Target, a DUF1310 family protein from Streptococcus suis: MRKIVEEQLKYLDNEALSEEGLIKTYEIDDSSIIHSPMGGISFNIFLNSDRKLRVVFELEKDSNTGKIEYSGGGYSSEVKKLVGEINND

Starting binder, a 117-residue nanobody: QVQLVESGGGLVQSGDSLRLSCTASGRTSSIYLMGWYRQAPGKRRELVADITNGGSTKYADSVKGRFTISRDNTKDTVYLQMNSLKPEDTAVYYCNAGVSDDDFYYWGKGTQVTVSS

Predicted structure:
């Protein structure tokens, strides 16, 4: 669970969770945890102790392997502003 | 919330074409933007192309003239037609959707595209 979160944060910022990173910390919002009927889980995290920097994770249980894996997610517009995206210019 | 499912990835040779699809489900009525990002090993995720609900498109310079983004207005589905593929196009391609109701951008788990020389 934390391993998946940290892997996905490094996709957003390859220096995440370091002094050089734009993403320096995260905290899991325990009150946001939702279980699905098929054994999946959804939850929020907040970046840099800022509630506007919200990331949502969706994990699913693979019916063939039984492993929990990343299935998708989302992030607030403030997270997009923080980490940016590669400019098309 | 919105779920995104990518498909169409695979292994192809240099010069080949490939078509990616992404279908949105859930609370899709306020999607204003859909697009594709990609991430190669050791690199940051980069925008490839996006398209607004009004039909305006944007492309990364590295793919202009080779890739075409389109959408099916009736199905919440976006397509990326990738022509003249090169080894440097090798990456995981992620569908992305901007949703105005919750001020959020959603992404899927991605689909692998591998272009051999």
């Amino acid at each position: 669970m934390r391993k998946i979160v940290e892997e996905q944060l490094k996709y957003l910022d390859n220096e995440a969770l370091s002094e050089e990173g734009l993403i320096k910390t995260y905290e899991i919002d325990d009150s946001s945890i939702i279980h699905s009927p098929m054994g999946g889980i959804s939850f929020n995290i907040f970046l840099n102790s800022d509630r506007k920097l919200r990331v949502v994770f969706e994990l699913e249980k693979d019916s063939n392997t039984g492993k929990i894996e990343y299935s998708g997610g989302g992030y607030s517009s403030e997270v997009k502003k923080l980490v940016g995206e590669i400019n098309n210019d | 919330q919105v779920q995104l499912v990518e498909s169409g990835g695979g292994l192809v040779q240099s010069g080949d074409s490939l078509r990616l699809s992404c279908t949105a489900s859930g609370r899709t009525s306020s999607i204003y933007l859909m697009g594709w990002y990609r991430q190669a090993p050791g690199k940051r995720r980069e925008l490839v192309a996006d398209i607004t609900n009004g039909g305006s498109t944007k492309y990364a310079d590295s793919v202009k003239g080779r890739f075409t983004i389109s959408r099916d207005n009736t199905k919440d589905t976006v397509y990326l037609q990738m022509n003249s593929l090169k080894p440097e196009d090798t990456a995981v391609y992620y569908c992305n959707a901007g949703v105005s109701d919750d001020d959020f951008y959603y992404w899927g788990k991605g689909t692998q595209v591998t272009v051999s020389s």

The site is a stretch of target strands, including Arg54 to Glu58 and Tyr70 to Tyr75, flanked by helices and loops. The binder's CDR3 loop lies along it, pairing backbones with the target at Tyr75 and Ser77. From the binder's framework, Trp107 does the same with target Gly73, while Gln39 rests on target Tyr11. Numbering is sequential along each chain, not by an antibody scheme.

Every structure and binding outcome here is computed, and none has been measured. Each round makes replacements in the current lead, the best design so far, and is judged against it.

Round 1. Binder Tyr106, in CDR3, rests on target Gly74. Does Y106G raise, lower or preserve predicted binding?

Result: It lowers it sharply, and no reliable pose emerges. Glycine probably leaves the target strand uncovered and makes the loop more flexible.

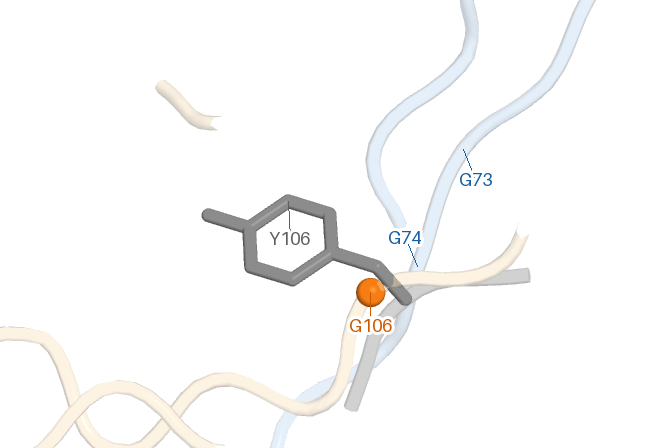
Y106G beside target Gly73 and Gly74, with the old side chain gray, the new residue orange and the target blue. The close-ups each come from a single predicted structure, whose polar contacts are dashed; the description keeps to bonds found in a majority of the models.

Round 2. Binder Phe104, in CDR3, contacts target Arg54, Val56, Gly74, Tyr75 and Ser76. Would one expect F104W to bind less well than the current lead?

Result: Yes, weaker binding is predicted, and the model cannot place the binder with confidence. Tryptophan's double ring may be too large for this spot.

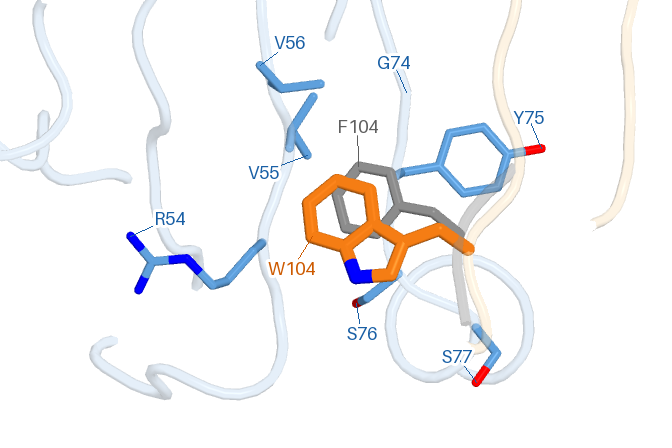
F104W among target Arg54, Val56 and Gly74 to Ser77.

Round 3. Binder Tyr59, in CDR2, has no lasting contact with the target. Does Y59S make the modelled binder stick better?

Result: No, predicted binding stays roughly where it was. Serine also stays clear of the target. Binder Tyr106 and Lys109 lose their touches on target Gly74 and Tyr70, at no evident cost. The replacement is not kept.

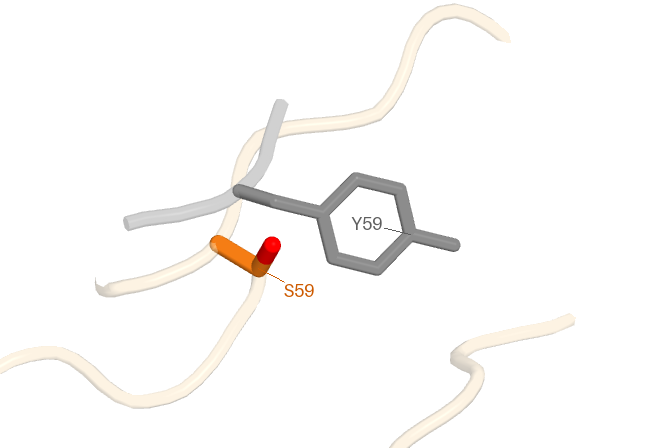
Y59S, with no target residue near enough to draw.

Round 4. Binder Lys58, in CDR2, is off the interface, while Asp103, in CDR3, makes hydrogen bonds to target Ser77, one between backbones. What does K58Y + D103E do to predicted binding?

Result: It lowers it, leaving the pose uncertain. The longer glutamate may fit poorly against Ser77, but the two replacements cannot be judged separately.

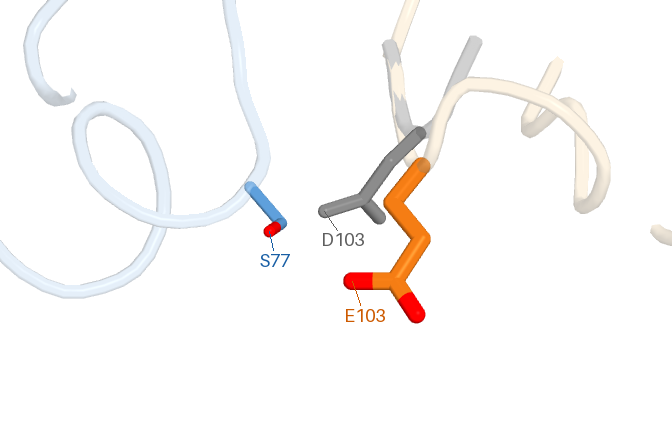
D103E beside target Ser77.

Round 5. Binder Lys58 has no steady partner on the target. Is weaker binding predicted for K58R?

Result: No, comparable binding is predicted. Arginine keeps the positive charge and finds no steady partner either, so the lead is unchanged.

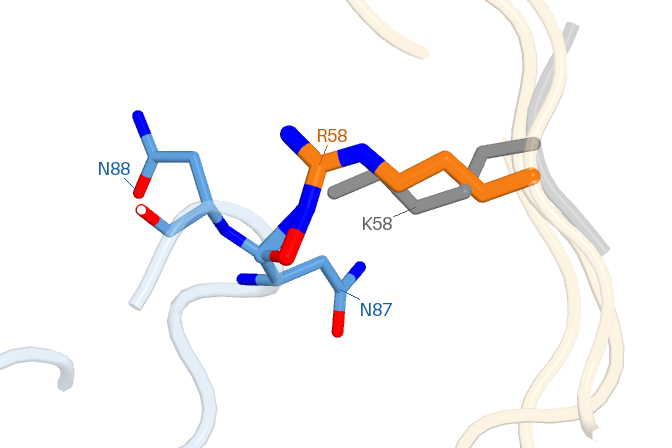
K58R near target Asn87 and Asn88.

Round 6. Binder Tyr59 sits away from the interface. Is Y59R predicted to improve the hold on the target?

Result: No, the prediction is about the same, and the lead stays. Arginine does not engage the target, which probably explains why the added charge matters little.

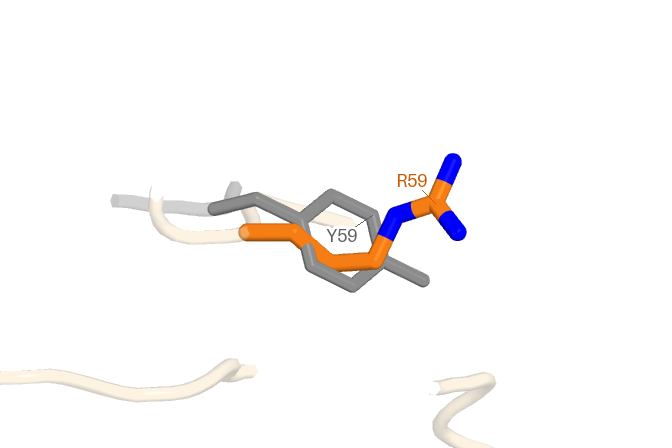
Y59R, with no target residue within drawing range.

Round 7. Binder Tyr59 makes no regular contact, whereas Phe104 lies across target Arg54, Val56 and Gly74 to Ser76. Is predicted binding raised, lowered or preserved by Y59V + F104K?

Result: It is greatly lowered, with no dependable pose. Lysine is the likelier cause, since it would bring a positive charge near target Arg54 and position 59 has been tolerant. Neither replacement is tested alone, however.

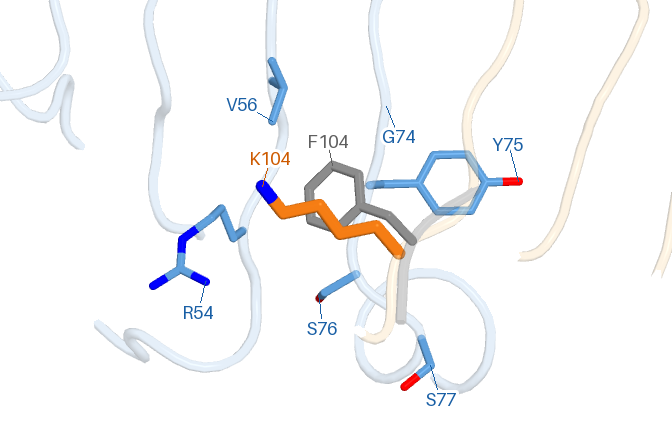
F104K near target Arg54, Val56 and Gly74 to Ser77.

Round 8. The ring of binder Tyr106 covers target Gly74. Should one anticipate poorer modelled binding from Y106H?

Result: Yes, much poorer binding is predicted, and the binder finds no settled position. A ring alone seems insufficient: histidine is smaller and more polar, and may cover the strand poorly.

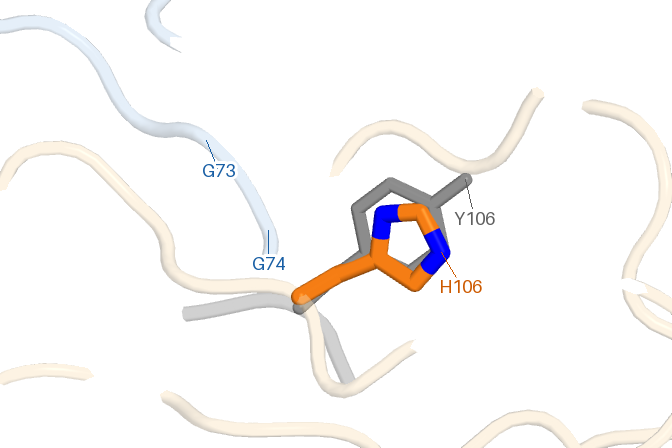
Y106H beside target Gly73 and Gly74.

Round 9. Binder Phe104 contacts target Arg54, Val56 and Gly74 to Ser76. Its neighbor Tyr105 pairs backbones with target Tyr75 and lies against Tyr75, Ser77 and Lys80. Does F104L + Y105Q help the binder stick in the model?

Result: No, it makes predicted binding worse and the pose unreliable. Two aromatic rings go at once, so this round cannot show which loss matters.

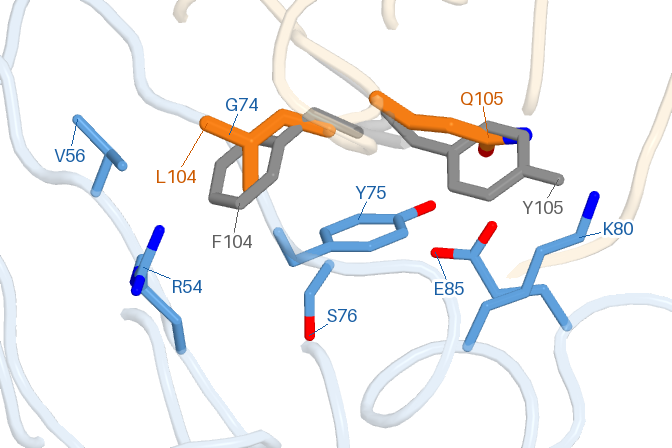
F104L + Y105Q with target Arg54, Val56, Gly74 to Ser76, Lys80 and Glu85.

Round 10. Gly74 is the only target partner of binder Tyr106. Indicate whether Y106W raises, lowers or preserves predicted binding.

Result: It raises it, and Y106W joins the lead. Tryptophan covers target Val56 and Gly73 as well as Gly74. Glycines have no side chain, so they likely leave a flat patch of backbone that suits a broad ring.

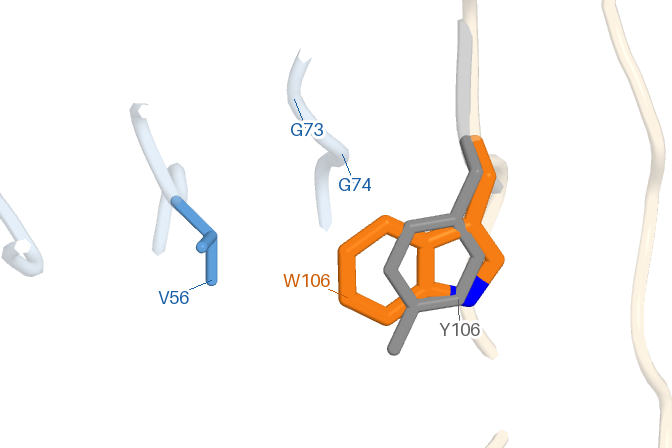
Y106W with target Val56, Gly73 and Gly74.

Round 11. Binder Phe104, with Trp106 now two positions along, starts from its contacts with target Arg54, Val56 and Gly74 to Ser76. Would one expect F104L to weaken binding?

Result: No, much better binding is expected, and F104L is carried forward. Leucine touches only target Val56, Tyr75 and Ser76. Binder Tyr37 gains a hydrogen bond to target Glu85, and the backbone of binder Gly42 gains one to target Asn14. Meanwhile, binder Asp103 lets go of target Ser77, and Lys109 leaves target Ser71.

The smaller side chain may let the framework settle closer to the target. This also casts suspicion on Y105Q in round 9, although that design lacked Trp106.

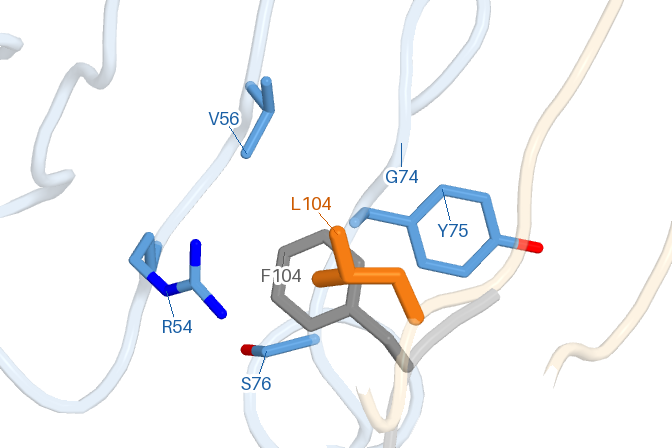
F104L among target Arg54, Val56 and Gly74 to Ser76.

Round 12. Binder Leu104 touches target Val56, Tyr75 and Ser76. Does L104I give a tighter predicted grip?

Result: No, it makes predicted binding far worse. Isoleucine adds contacts with target Arg54 and Gly74, and binder Asp103 regains a hydrogen bond to target Ser77. Yet binder Arg45, Tyr94 and Trp107 all lose their packing against target Tyr11. Branching next to the backbone may alter how the loop sits, trading framework contacts for less useful local ones.

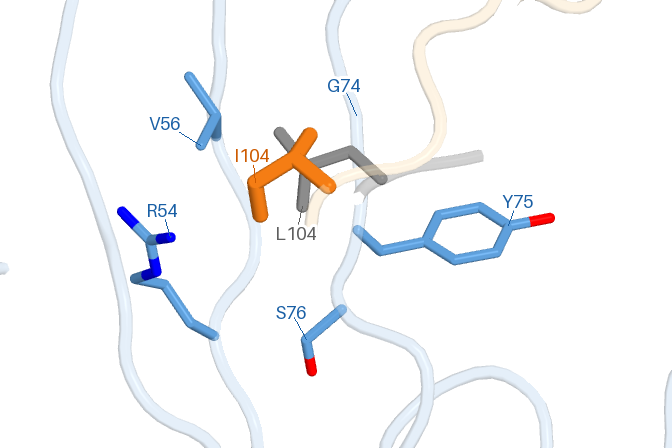
L104I among target Arg54, Val56 and Gly74 to Ser76.

Round 13. In the current lead, binder Tyr59 grazes target Asn87, and Asn96, at the base of CDR3, forms hydrogen bonds with target Tyr11 and Tyr75. Does Y59S + N96D raise, lower or preserve computed binding?

Result: It raises it, and both replacements enter the lead. Aspartate keeps both hydrogen bonds and also presses against Tyr75. Ser59 makes no lasting contact, and binder Tyr37 no longer packs against target Glu85. Y59S was neutral in an earlier design, so N96D is the likelier contributor, perhaps because a carboxylate is a strong acceptor for tyrosine hydroxyls.

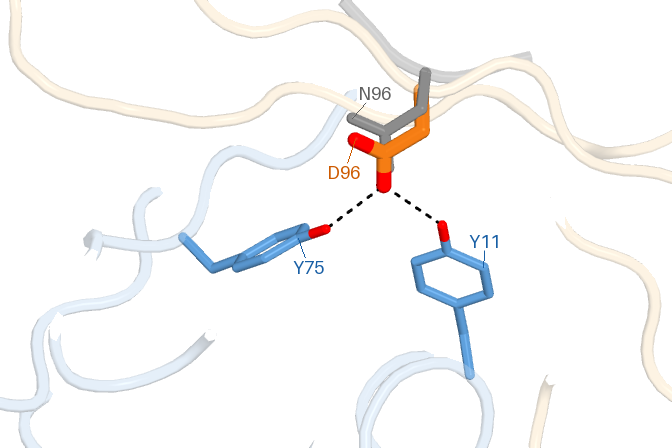
N96D with target Tyr11 and Tyr75.

Round 14. Binder Leu104 now rests against target Arg54, Tyr75 and Ser76. Is L104S expected to bind less well than the current lead?

Result: No, comparable binding is expected, and leucine stays. Serine only brushes Tyr75. Binder Asp103 recovers its backbone bond to target Ser77, Trp106 loses contact with target Glu58, and Arg45 comes near the like charge of target Lys80. Position 104 apparently matters more for staying out of the way than for its own packing.

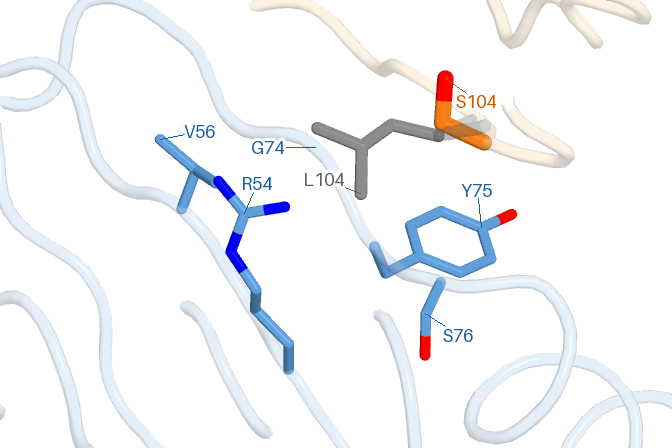
L104S near target Arg54, Val56 and Gly74 to Ser76.

Round 15. Binder Leu104 meets target Arg54, Tyr75 and Ser76, while Trp106 spans target Val56, Glu58, Gly73 and Gly74. Does L104K + W106R improve modelled binding?

Result: No, it makes it far worse, and no convincing pose is found. Arginine could in principle pair with Glu58, but the broad ring is gone and lysine may be repelled by Arg54. Either could be responsible.

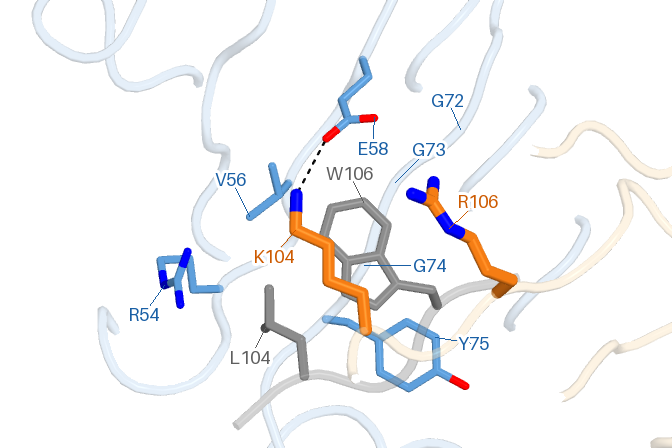
L104K + W106R with target Arg54, Val56, Glu58 and Gly72 to Tyr75.

Round 16. Binder Leu104 and Trp106 together cover the target strands around Arg54, Val56 and Gly73 to Tyr75. How does L104S + W106S affect predicted binding?

Result: It lowers it severely. The binder shifts position, and neither serine holds a contact. Since L104S alone was tolerated in this same lead, losing the tryptophan is the probable cause.

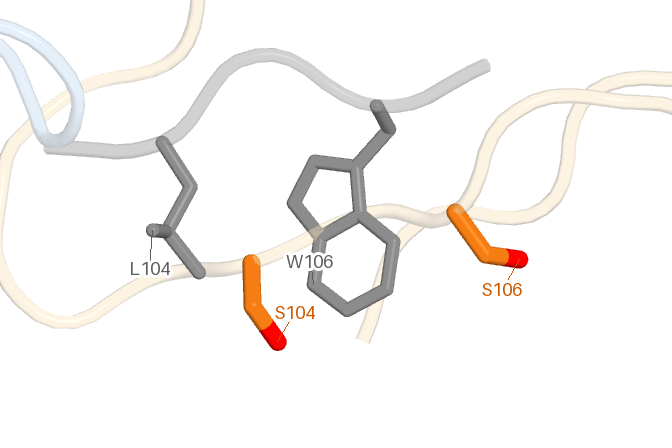
L104S + W106S, with the earlier binder overlaid on the variant's pose and no target residue close enough to draw.

Round 17. Binder Lys58 is off the interface, and Asp96 hydrogen-bonds to target Tyr11 and Tyr75. Would one anticipate weaker predicted binding from K58W + D96Y?

Result: Yes, far weaker binding is predicted, without a trustworthy pose. A bulky ring may not fit where aspartate meets the two tyrosines, though a contribution from K58W cannot be excluded.

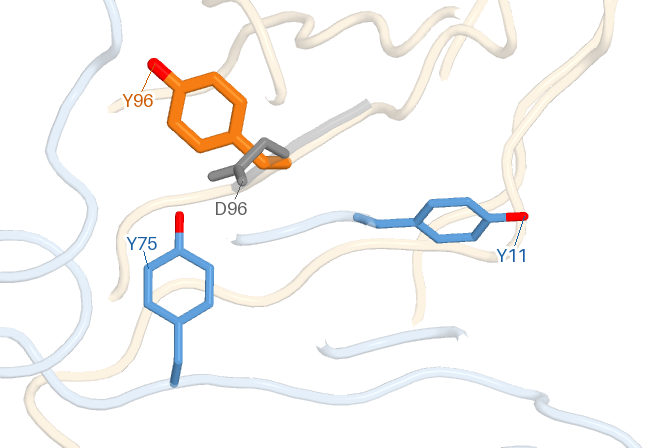
D96Y with target Tyr11 and Tyr75.

Round 18. Binder Asp96 links target Tyr11 and Tyr75 through hydrogen bonds. Is the binder predicted to stick better with D96V?

Result: No, predicted binding is much worse. Valine makes no steady contact. Binder Arg45 also loses its hydrogen bonds to both tyrosines, and Gln39 loses its bond to the backbone of target Lys10. A small polar side chain at 96 seems to organize a wider network, which valine cannot join.

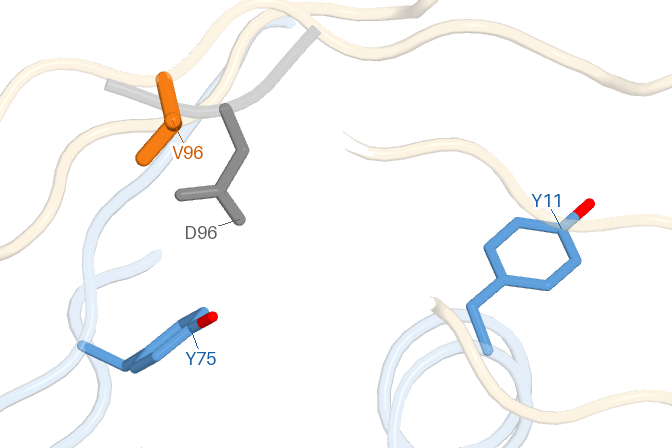
D96V with target Tyr11 and Tyr75.

Round 19. Binder Trp106 lies over target Val56, Glu58, Gly73 and Gly74. Does W106T raise, lower or preserve predicted binding?

Result: It lowers it steeply, and the placement becomes uncertain. Threonine is probably too small to cover this patch, in keeping with the glycine, histidine and serine variants.

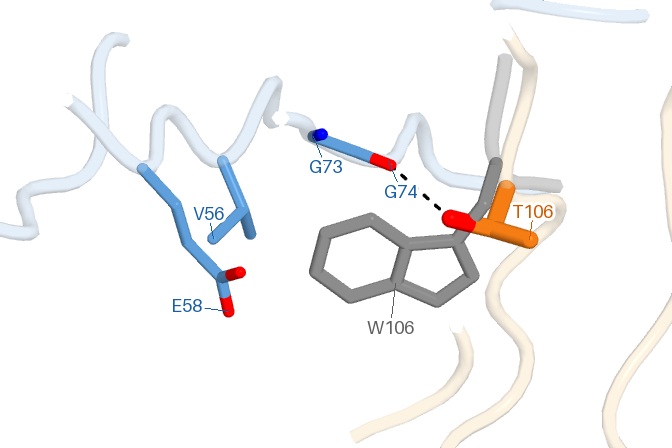
W106T with target Val56, Glu58, Gly73 and Gly74.

The best design overall comes from round 13 and carries Y59S + N96D + F104L + Y106W. It has a confidently modelled interface and is predicted to bind far better than the starting nanobody.

Final sequence: QVQLVESGGGLVQSGDSLRLSCTASGRTSSIYLMGWYRQAPGKRRELVADITNGGSTKSADSVKGRFTISRDNTKDTVYLQMNSLKPEDTAVYYCDAGVSDDDLYWWGKGTQVTVSS

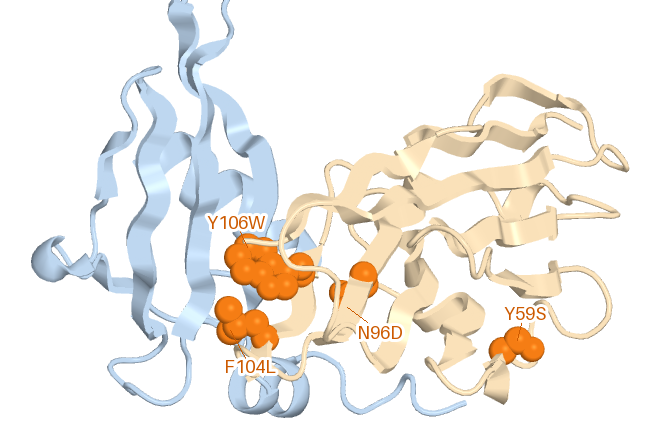
The final complex, with the target pale blue, the binder pale orange and the side chains that differ from the start as orange spheres.

For this target, the predictions favor a broad aromatic side chain at binder position 106, preferably tryptophan, over target Val56, Gly73 and Gly74. At 96 they favor a small hydrogen-bonding residue, with aspartate apparently ahead of asparagine, joining binder Arg45 in holding target Tyr11 and Tyr75. At 104 they favor leucine, with serine about as good.

The modelled interface also rests on binder Tyr105, which pairs backbones with target Tyr75, and on Trp107, which reaches from target Tyr11 to the Tyr70 to Tyr75 strand. Neither is replaced on its own, so the case for keeping them is mainly structural. Binder positions 58 and 59 accept the single replacements tried, to little effect.

The predictions argue against smaller or more polar residues at 106, valine at 96, and large rings or isoleucine at 104. Lysine at 104 and tyrosine at 96 also look unfavorable, though they appear only in combinations. Extra local contacts are a poor trade when they cost the framework its modelled hold on target Tyr11.